The binder covers an exposed strand edge and the neighboring, largely hydrophobic helical surface of a LysR family transcriptional regulator from Desulfonatronum. A minibinder of 66 residues, it pairs its first strand with that edge and lays its first helix alongside. All structures and outcomes here are computed, with no experimental support.

Target sequence: MEHHPCQDAKQTPILRLHVWFEVDTGHFFGLGRAQLLERIQQHGSLRKAAEEMHMSYRAAWGKIKNSEEVMGIKLVEKVGGNKSGYRLTNEGRRIMEQFFAWYKQLEKTALQSGGEMLPWEARRFRADD

Starting binder sequence: QEDFFAISREAAKKIAAKLKDEIKEMIPDGMRGILEITLSLKNFKDMTEEEKKEYKNNNRLRIEFS

Predicted structure:
Amino acid sequence: MEHHPCQDAKQTPILRLHVWFEVDTGHFFGLGRAQLLERIQQHGSLRKAAEEMHMSYRAAWGKIKNSEEVMGIKLVEKVGGNKSGYRLTNEGRRIMEQFFAWYKQLEKTALQSGGEMLPWEARRFRADD
Amino acid sequence: QEDFFAISREAAKKIAAKLKDEIKEMIPDGMRGILEITLSLKNFKDMTEEEKKEYKNNNRLRIEFS
Repeated sequence: MEHHPCQDAKQTPILRLHVWFEVDTGHFFGLGRAQLLERIQQHGSLRKAAEEMHMSYRAAWGKIKNSEEVMGIKLVEKVGGNKSGYRLTNEGRRIMEQFFAWYKQLEKTALQSGGEMLPWEARRFRADD
Repeated sequence: QEDFFAISREAAKKIAAKLKDEIKEMIPDGMRGILEITLSLKNFKDMTEEEKKEYKNNNRLRIEFS
């Protein structure tokens, strides 16, 4: 049996899971938009959230408004007079929190399954990676 | 490199099979669930743009559920 290079700590495999839901017209909601909402909650700013996710303000705005339109609910609301100041609505927070709780369970199952099938141990992706 | 990609694709298929019911249970009526799985030996922040494209093209499993 040949050792794989992934047993080196620098080469430990990293598992990335992206999951989302679509309607006929495209993206509905998923990991990426949940992460965007999380950063909006952290910063109180859509501009800052977009910067951390390496997208333009207009792109981040458009993704959120698209999900709101498809869902028929508001996920974010403006704060103050600054056009980039935002916070989550109660509904937006609940949807984000429920999605992440579910996603964490999926990630746990995937890592356990990967450990059973791979000749090496994989680890989850983290933001500081 | 090719051995890692082949093993990773097969592992991703088996991971997806294990997640299938859990994802299908959460799909809202009338929608599709999309799962993408990637296994890599290197953090994406440490990859060049060319390396990122290679992993997306060769080592990304995408599955639709409905």

The first trial substitutes G to D at position 33 and L to I at position 41, and the complex is likely much looser than with the starting design. Originally, binder G33 grazes target W20 and F21, while loop residue L41 rests on target P13. The variant cannot be placed reliably. A carboxylate may fit poorly beside those rings, but either substitution could be responsible.

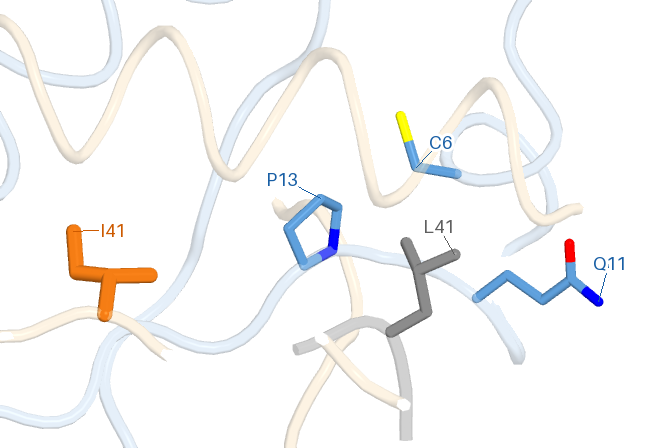
L to I at position 41, overlaid on the earlier pose near target C6, Q11 and P13, with the old side chain gray, the new orange and target residues blue. Throughout, dashed lines are the polar contacts of just the one model drawn; the text goes by what most predictions agree on, which may be fewer bonds.

Relative to the running best, R to H at position 32 seems to disfavor complex formation. The strand arginine forms salt bridges with target E22 and D24 and hydrogen-bonds to the V23 backbone. Histidine engages only E22, probably because it is shorter and mostly uncharged.

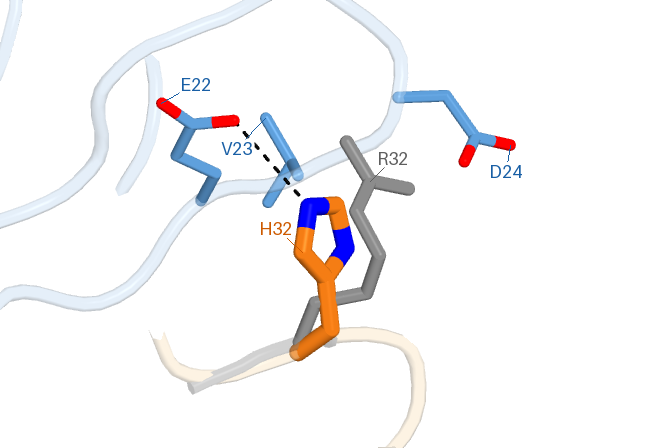
R to H at position 32, with target E22, V23 and D24.

On the next prediction, I to L at position 7 with E to Y at position 36 would make binding weaker. The helix leucine adds target P119 to an existing W120 contact, and the strand tyrosine keeps the backbone bond to target H18 and the packing against W20. These contacts do not explain the decline.

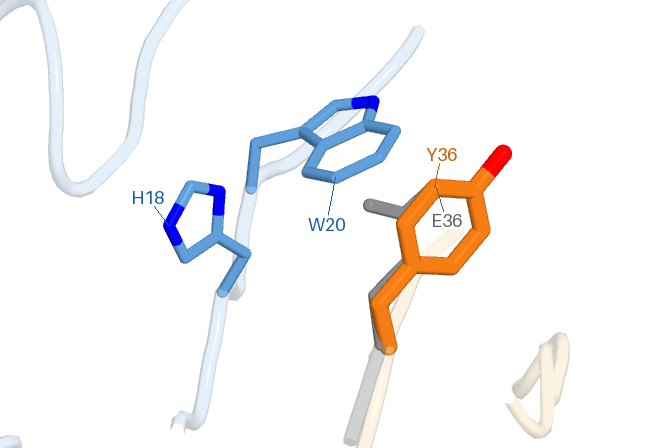
E to Y at position 36, with target H18 and W20.

The variant with L to I at position 35 is modelled as a severely compromised binder. Both strand residues only brush target L17, H18 and V19. Binder I37, however, loses target L17, while new contacts appear elsewhere. Branching nearer the backbone may disturb how the strand sits.

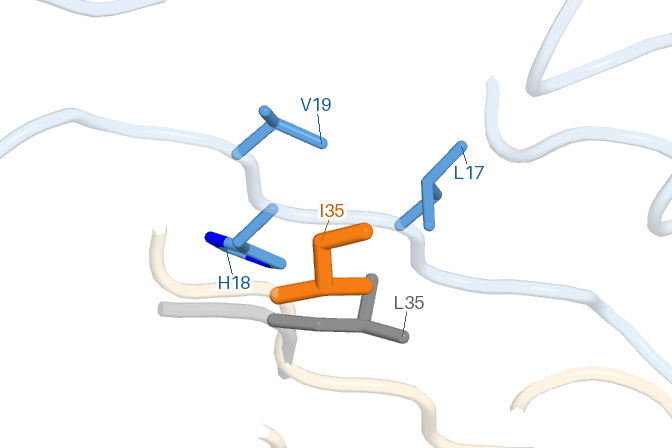
L to I at position 35, with target L17, H18 and V19.

Applied together, M to Y at position 26 and L to W at position 39 are predicted to yield a far looser binder. Beforehand, binder M26 meets target W102 from the helix end, and strand residue L39 meets target L15. No dependable arrangement emerges afterward, perhaps because one or both rings are too bulky.

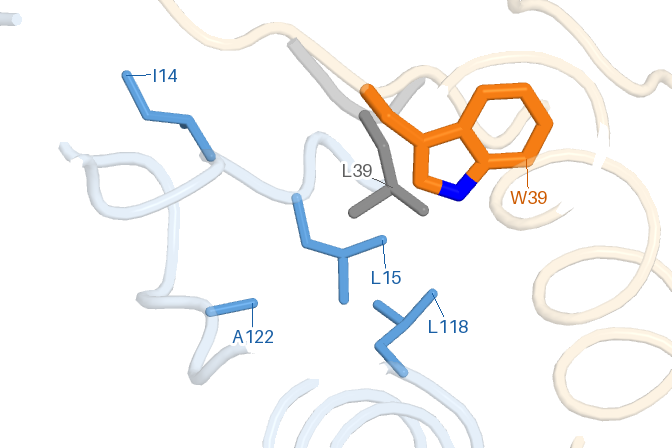
L to W at position 39, with target I14, L15, L118 and A122.

Compared with the running best, I to V at position 34 with I to P at position 37 produces much looser predicted binding. Binder I34 normally pairs with target W20 and lies against W20 and E22, while binder I37 touches target L17. The variant's placement is uncertain. Proline lacks an amide hydrogen and plausibly distorts the strand, although the smaller valine may also contribute.

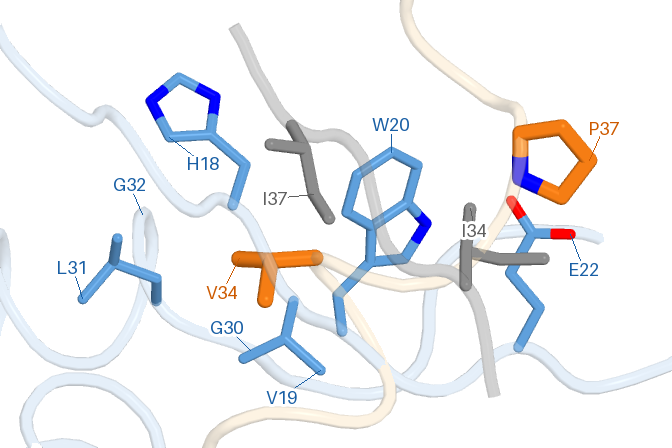
I to V at position 34 and I to P at position 37, overlaid on the earlier pose near target H18, V19, W20 and E22.

The complex bearing E to K at position 10 and M to A at position 26 is likely tighter than with the running best. In the binder helix, E10 has no steady partner, whereas lysine lightly touches target M117. Alanine keeps the contact with target W102, suggesting that a long side chain is unnecessary there. Neither can be credited alone, and both are carried forward.

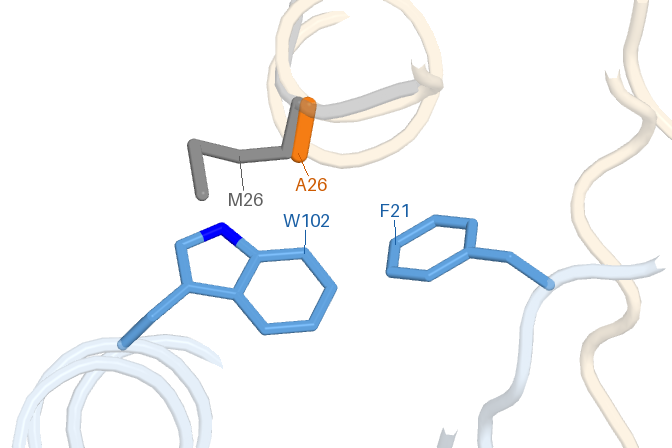
M to A at position 26, with target F21 and W102.

Relative to this new running best, L to F at position 19 with L to R at position 41 seems to disfavor complex formation strongly. Binder L19 nestles from the helix among target L17, L106 and T109, and binder L41 meets target P13. The variant finds no convincing position, so crowding by the ring and a poorly accommodated charge both remain possible causes.

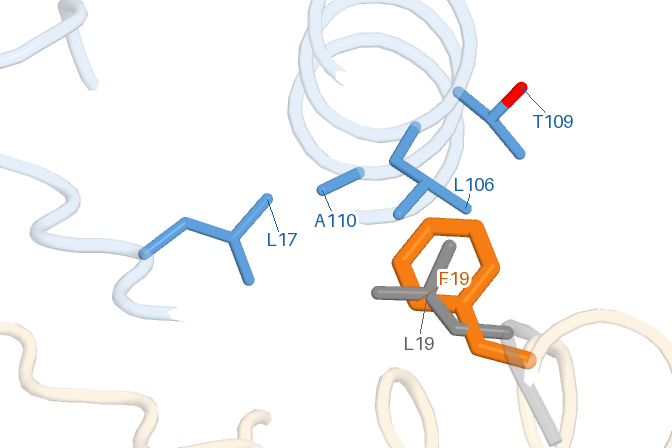
L to F at position 19, with target L17, L106, T109 and A110.

As predicted here, A to M at position 11 with S to T at position 40 would leave binding about the same. The helix methionine keeps target L118 and trades M117 for G114, while threonine preserves the strand's backbone bond to target I14. Binder N43 loses its contact with that isoleucine. Neither substitution is retained.

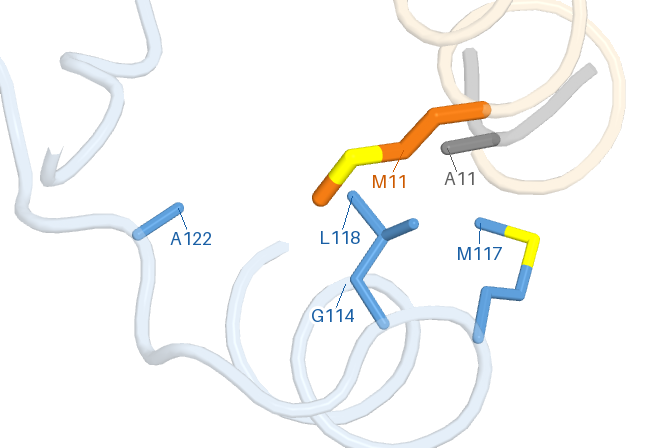
A to M at position 11, with target G114, M117, L118 and A122.

The variant with L to F at position 39 and K to I at position 56 is modelled as an improved binder. Where leucine reaches only target L15, phenylalanine also reaches L118 and A122, apparently filling a hydrophobic recess. In the binder's second helix, isoleucine grazes target R16, where lysine has no stable contact. The ring is the likelier contributor, though it is not tested alone. Both join the running best.

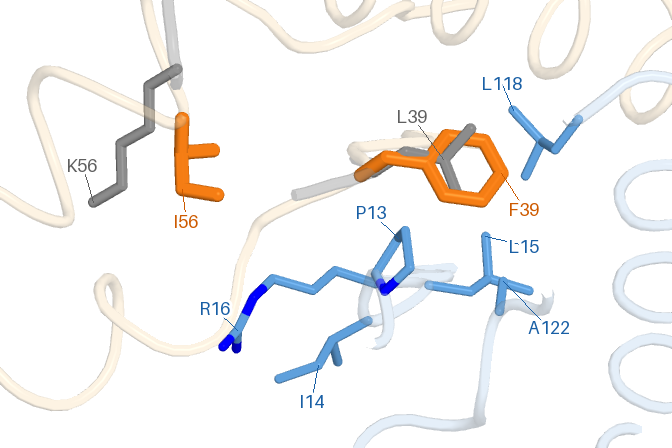
L to F at position 39 and K to I at position 56, with target L15, R16, L118 and A122.

Applied to this binder, I to L at position 15 and K to P at position 42 yield roughly equivalent predicted affinity. Leucine keeps the helix against target A110. Proline gives a previously unengaged loop position contacts with target K10, Q11 and T12, without evident net benefit. The pair is set aside.

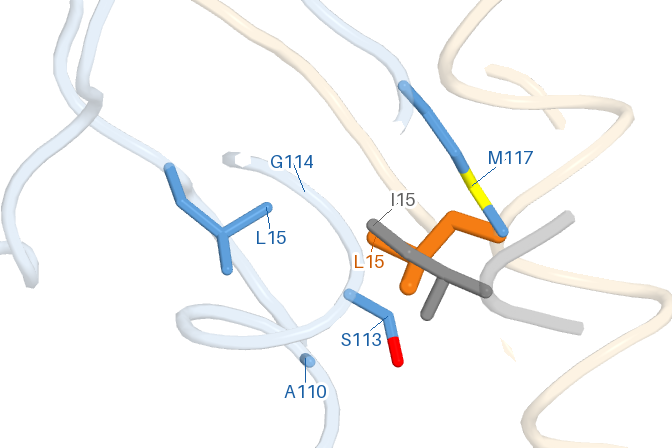
I to L at position 15, with target A110, S113, G114 and M117.

Compared with the running best, P to D at position 28 with F to Y at position 44 produces similar computed binding. Aspartate gives up proline's contact with target F21, but binder A26 and M31 now meet that ring, which may compensate. At the other loop position, tyrosine touches target R16 more lightly than phenylalanine does. Neither is kept.

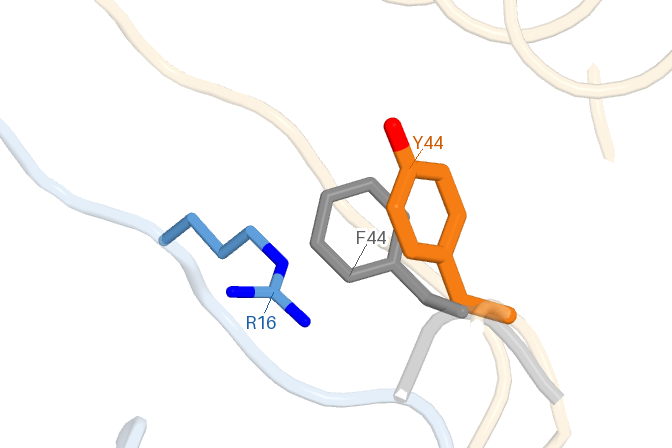
F to Y at position 44, with target R16.

The complex bearing E to R at position 36 and L to I at position 41 is likely far looser than with the running best. Arginine preserves the contacts with target H18 and W20, while position 41 shifts from target P13 to Q11. A positive charge near target R16 may be unfavorable, but the same isoleucine also features in the first trial, leaving the cause unresolved.

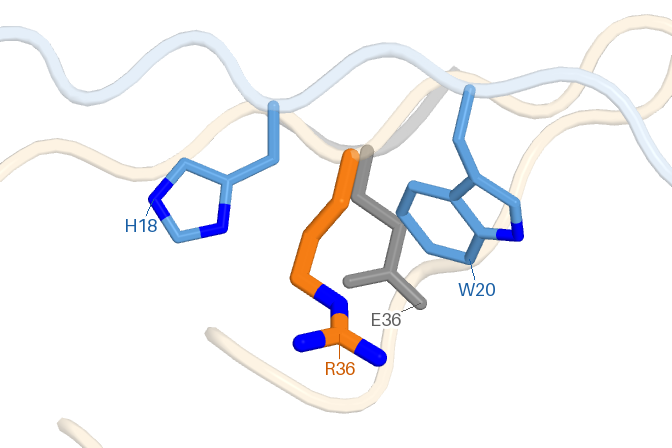
E to R at position 36, with target H18 and W20.

Relative to the running best, S to L at position 40 seems to favor complex formation. The backbone bond to target I14 persists, and serine's hydrogen bond to target R16 gives way to packing against I14, R16 and F125. Binder E36 also gains a salt bridge to R16, and binder K52 bonds to the backbone of target D129. Leucine probably buries nonpolar surface beyond the reach of serine or threonine. It is carried forward.

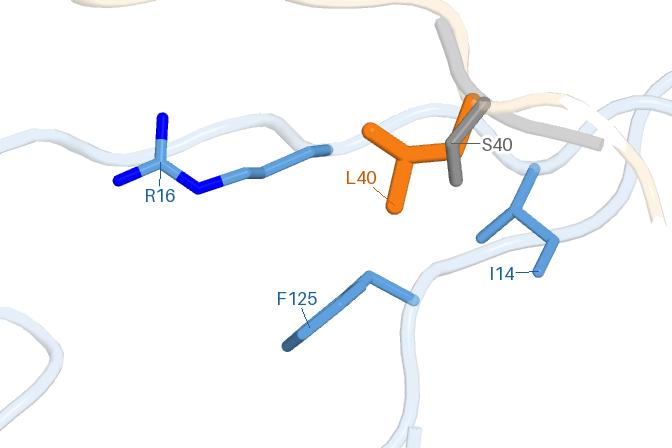
S to L at position 40, with target I14, R16 and F125.

On the following prediction, M to Q at position 31 with F to W at position 44 would make little difference to binding. Glutamine lies against target V23 and F28, as methionine does. Tryptophan replaces glancing contacts with target F125 and D129 by packing against D129 and hydrogen-bonding to its backbone. These loop substitutions are not retained.

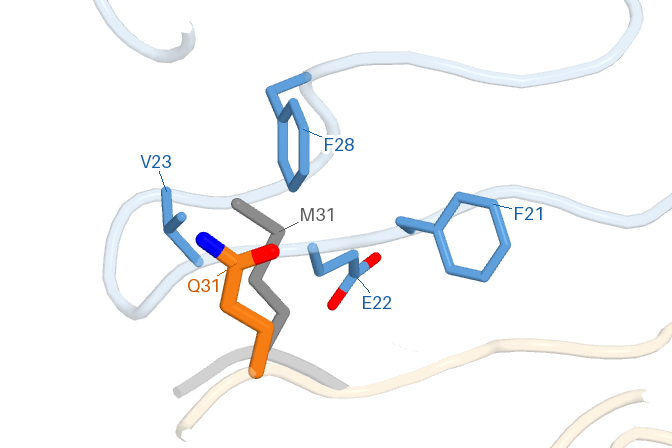
M to Q at position 31, with target F21, E22, V23 and F28.

The variant with L to P at position 41 is modelled as about equivalent to the running best, which stands. In this background, both residues merely skim target I14, so the loop appears able to accommodate proline.

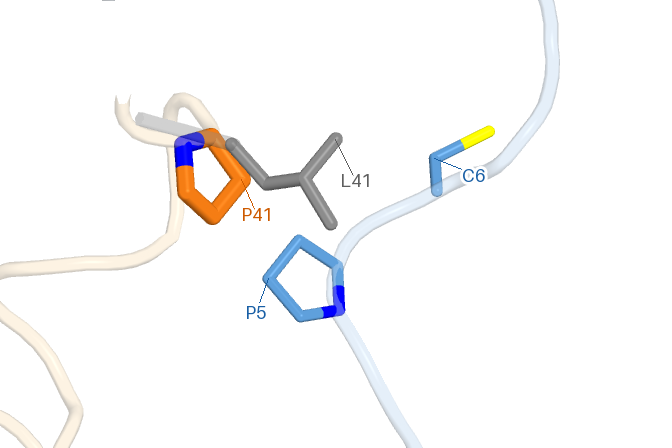
L to P at position 41, with target P5 and C6.

Applied alone, I to M at position 7 is expected to yield a binder comparable to the running best. Both side chains cover target L118, P119 and W120, and isoleucine stays. As in the preceding trial, binder R32 loses its salt bridge to target D24 with no evident penalty.

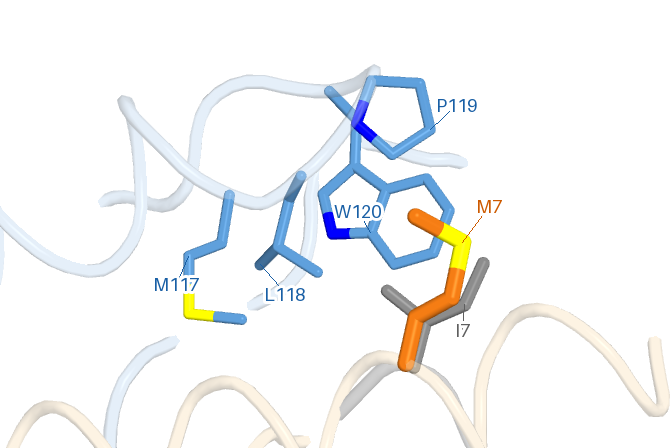
I to M at position 7, with target M117, L118, P119 and W120.

The best design overall carries E to K at position 10, M to A at position 26, L to F at position 39, S to L at position 40 and K to I at position 56. Its interface is modelled with confidence, and its predicted binding is far better than at the start.

Final binder sequence: QEDFFAISRKAAKKIAAKLKDEIKEAIPDGMRGILEITFLLKNFKDMTEEEKKEYINNNRLRIEFS

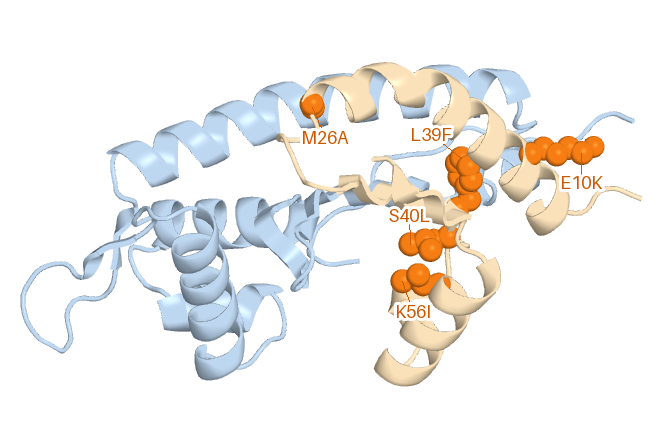
The final complex, with the target pale blue, the binder pale orange and side chains that differ from the start as orange spheres.

Against this target, the predictions favor a regular strand whose positions 32, 34, 36, 38 and 40 pair with the backbone of target E22, W20, H18, R16 and I14. Its side chains complement their surroundings: arginine at 32 faces the acidic residues, glutamate at 36 faces target R16, and leucine at 40 covers target I14 and F125. Phenylalanine at 39 and alanine at 26 are also favored, though only on the evidence of paired substitutions. Aliphatic residues at binder positions 7, 11, 15, 19 and 23 cover the target's hydrophobic surface from W102 to W120, while loop positions 28, 31, 42 and 44 appear more permissive.

The predictions argue most directly against histidine at binder position 32 and against isoleucine in place of leucine at 35. Less certainly, because these come in pairs, they discourage aspartate at 33, proline at 37, arginine or tyrosine at 36, aromatic residues at 19 or 26, tryptophan at 39, and isoleucine or arginine at 41.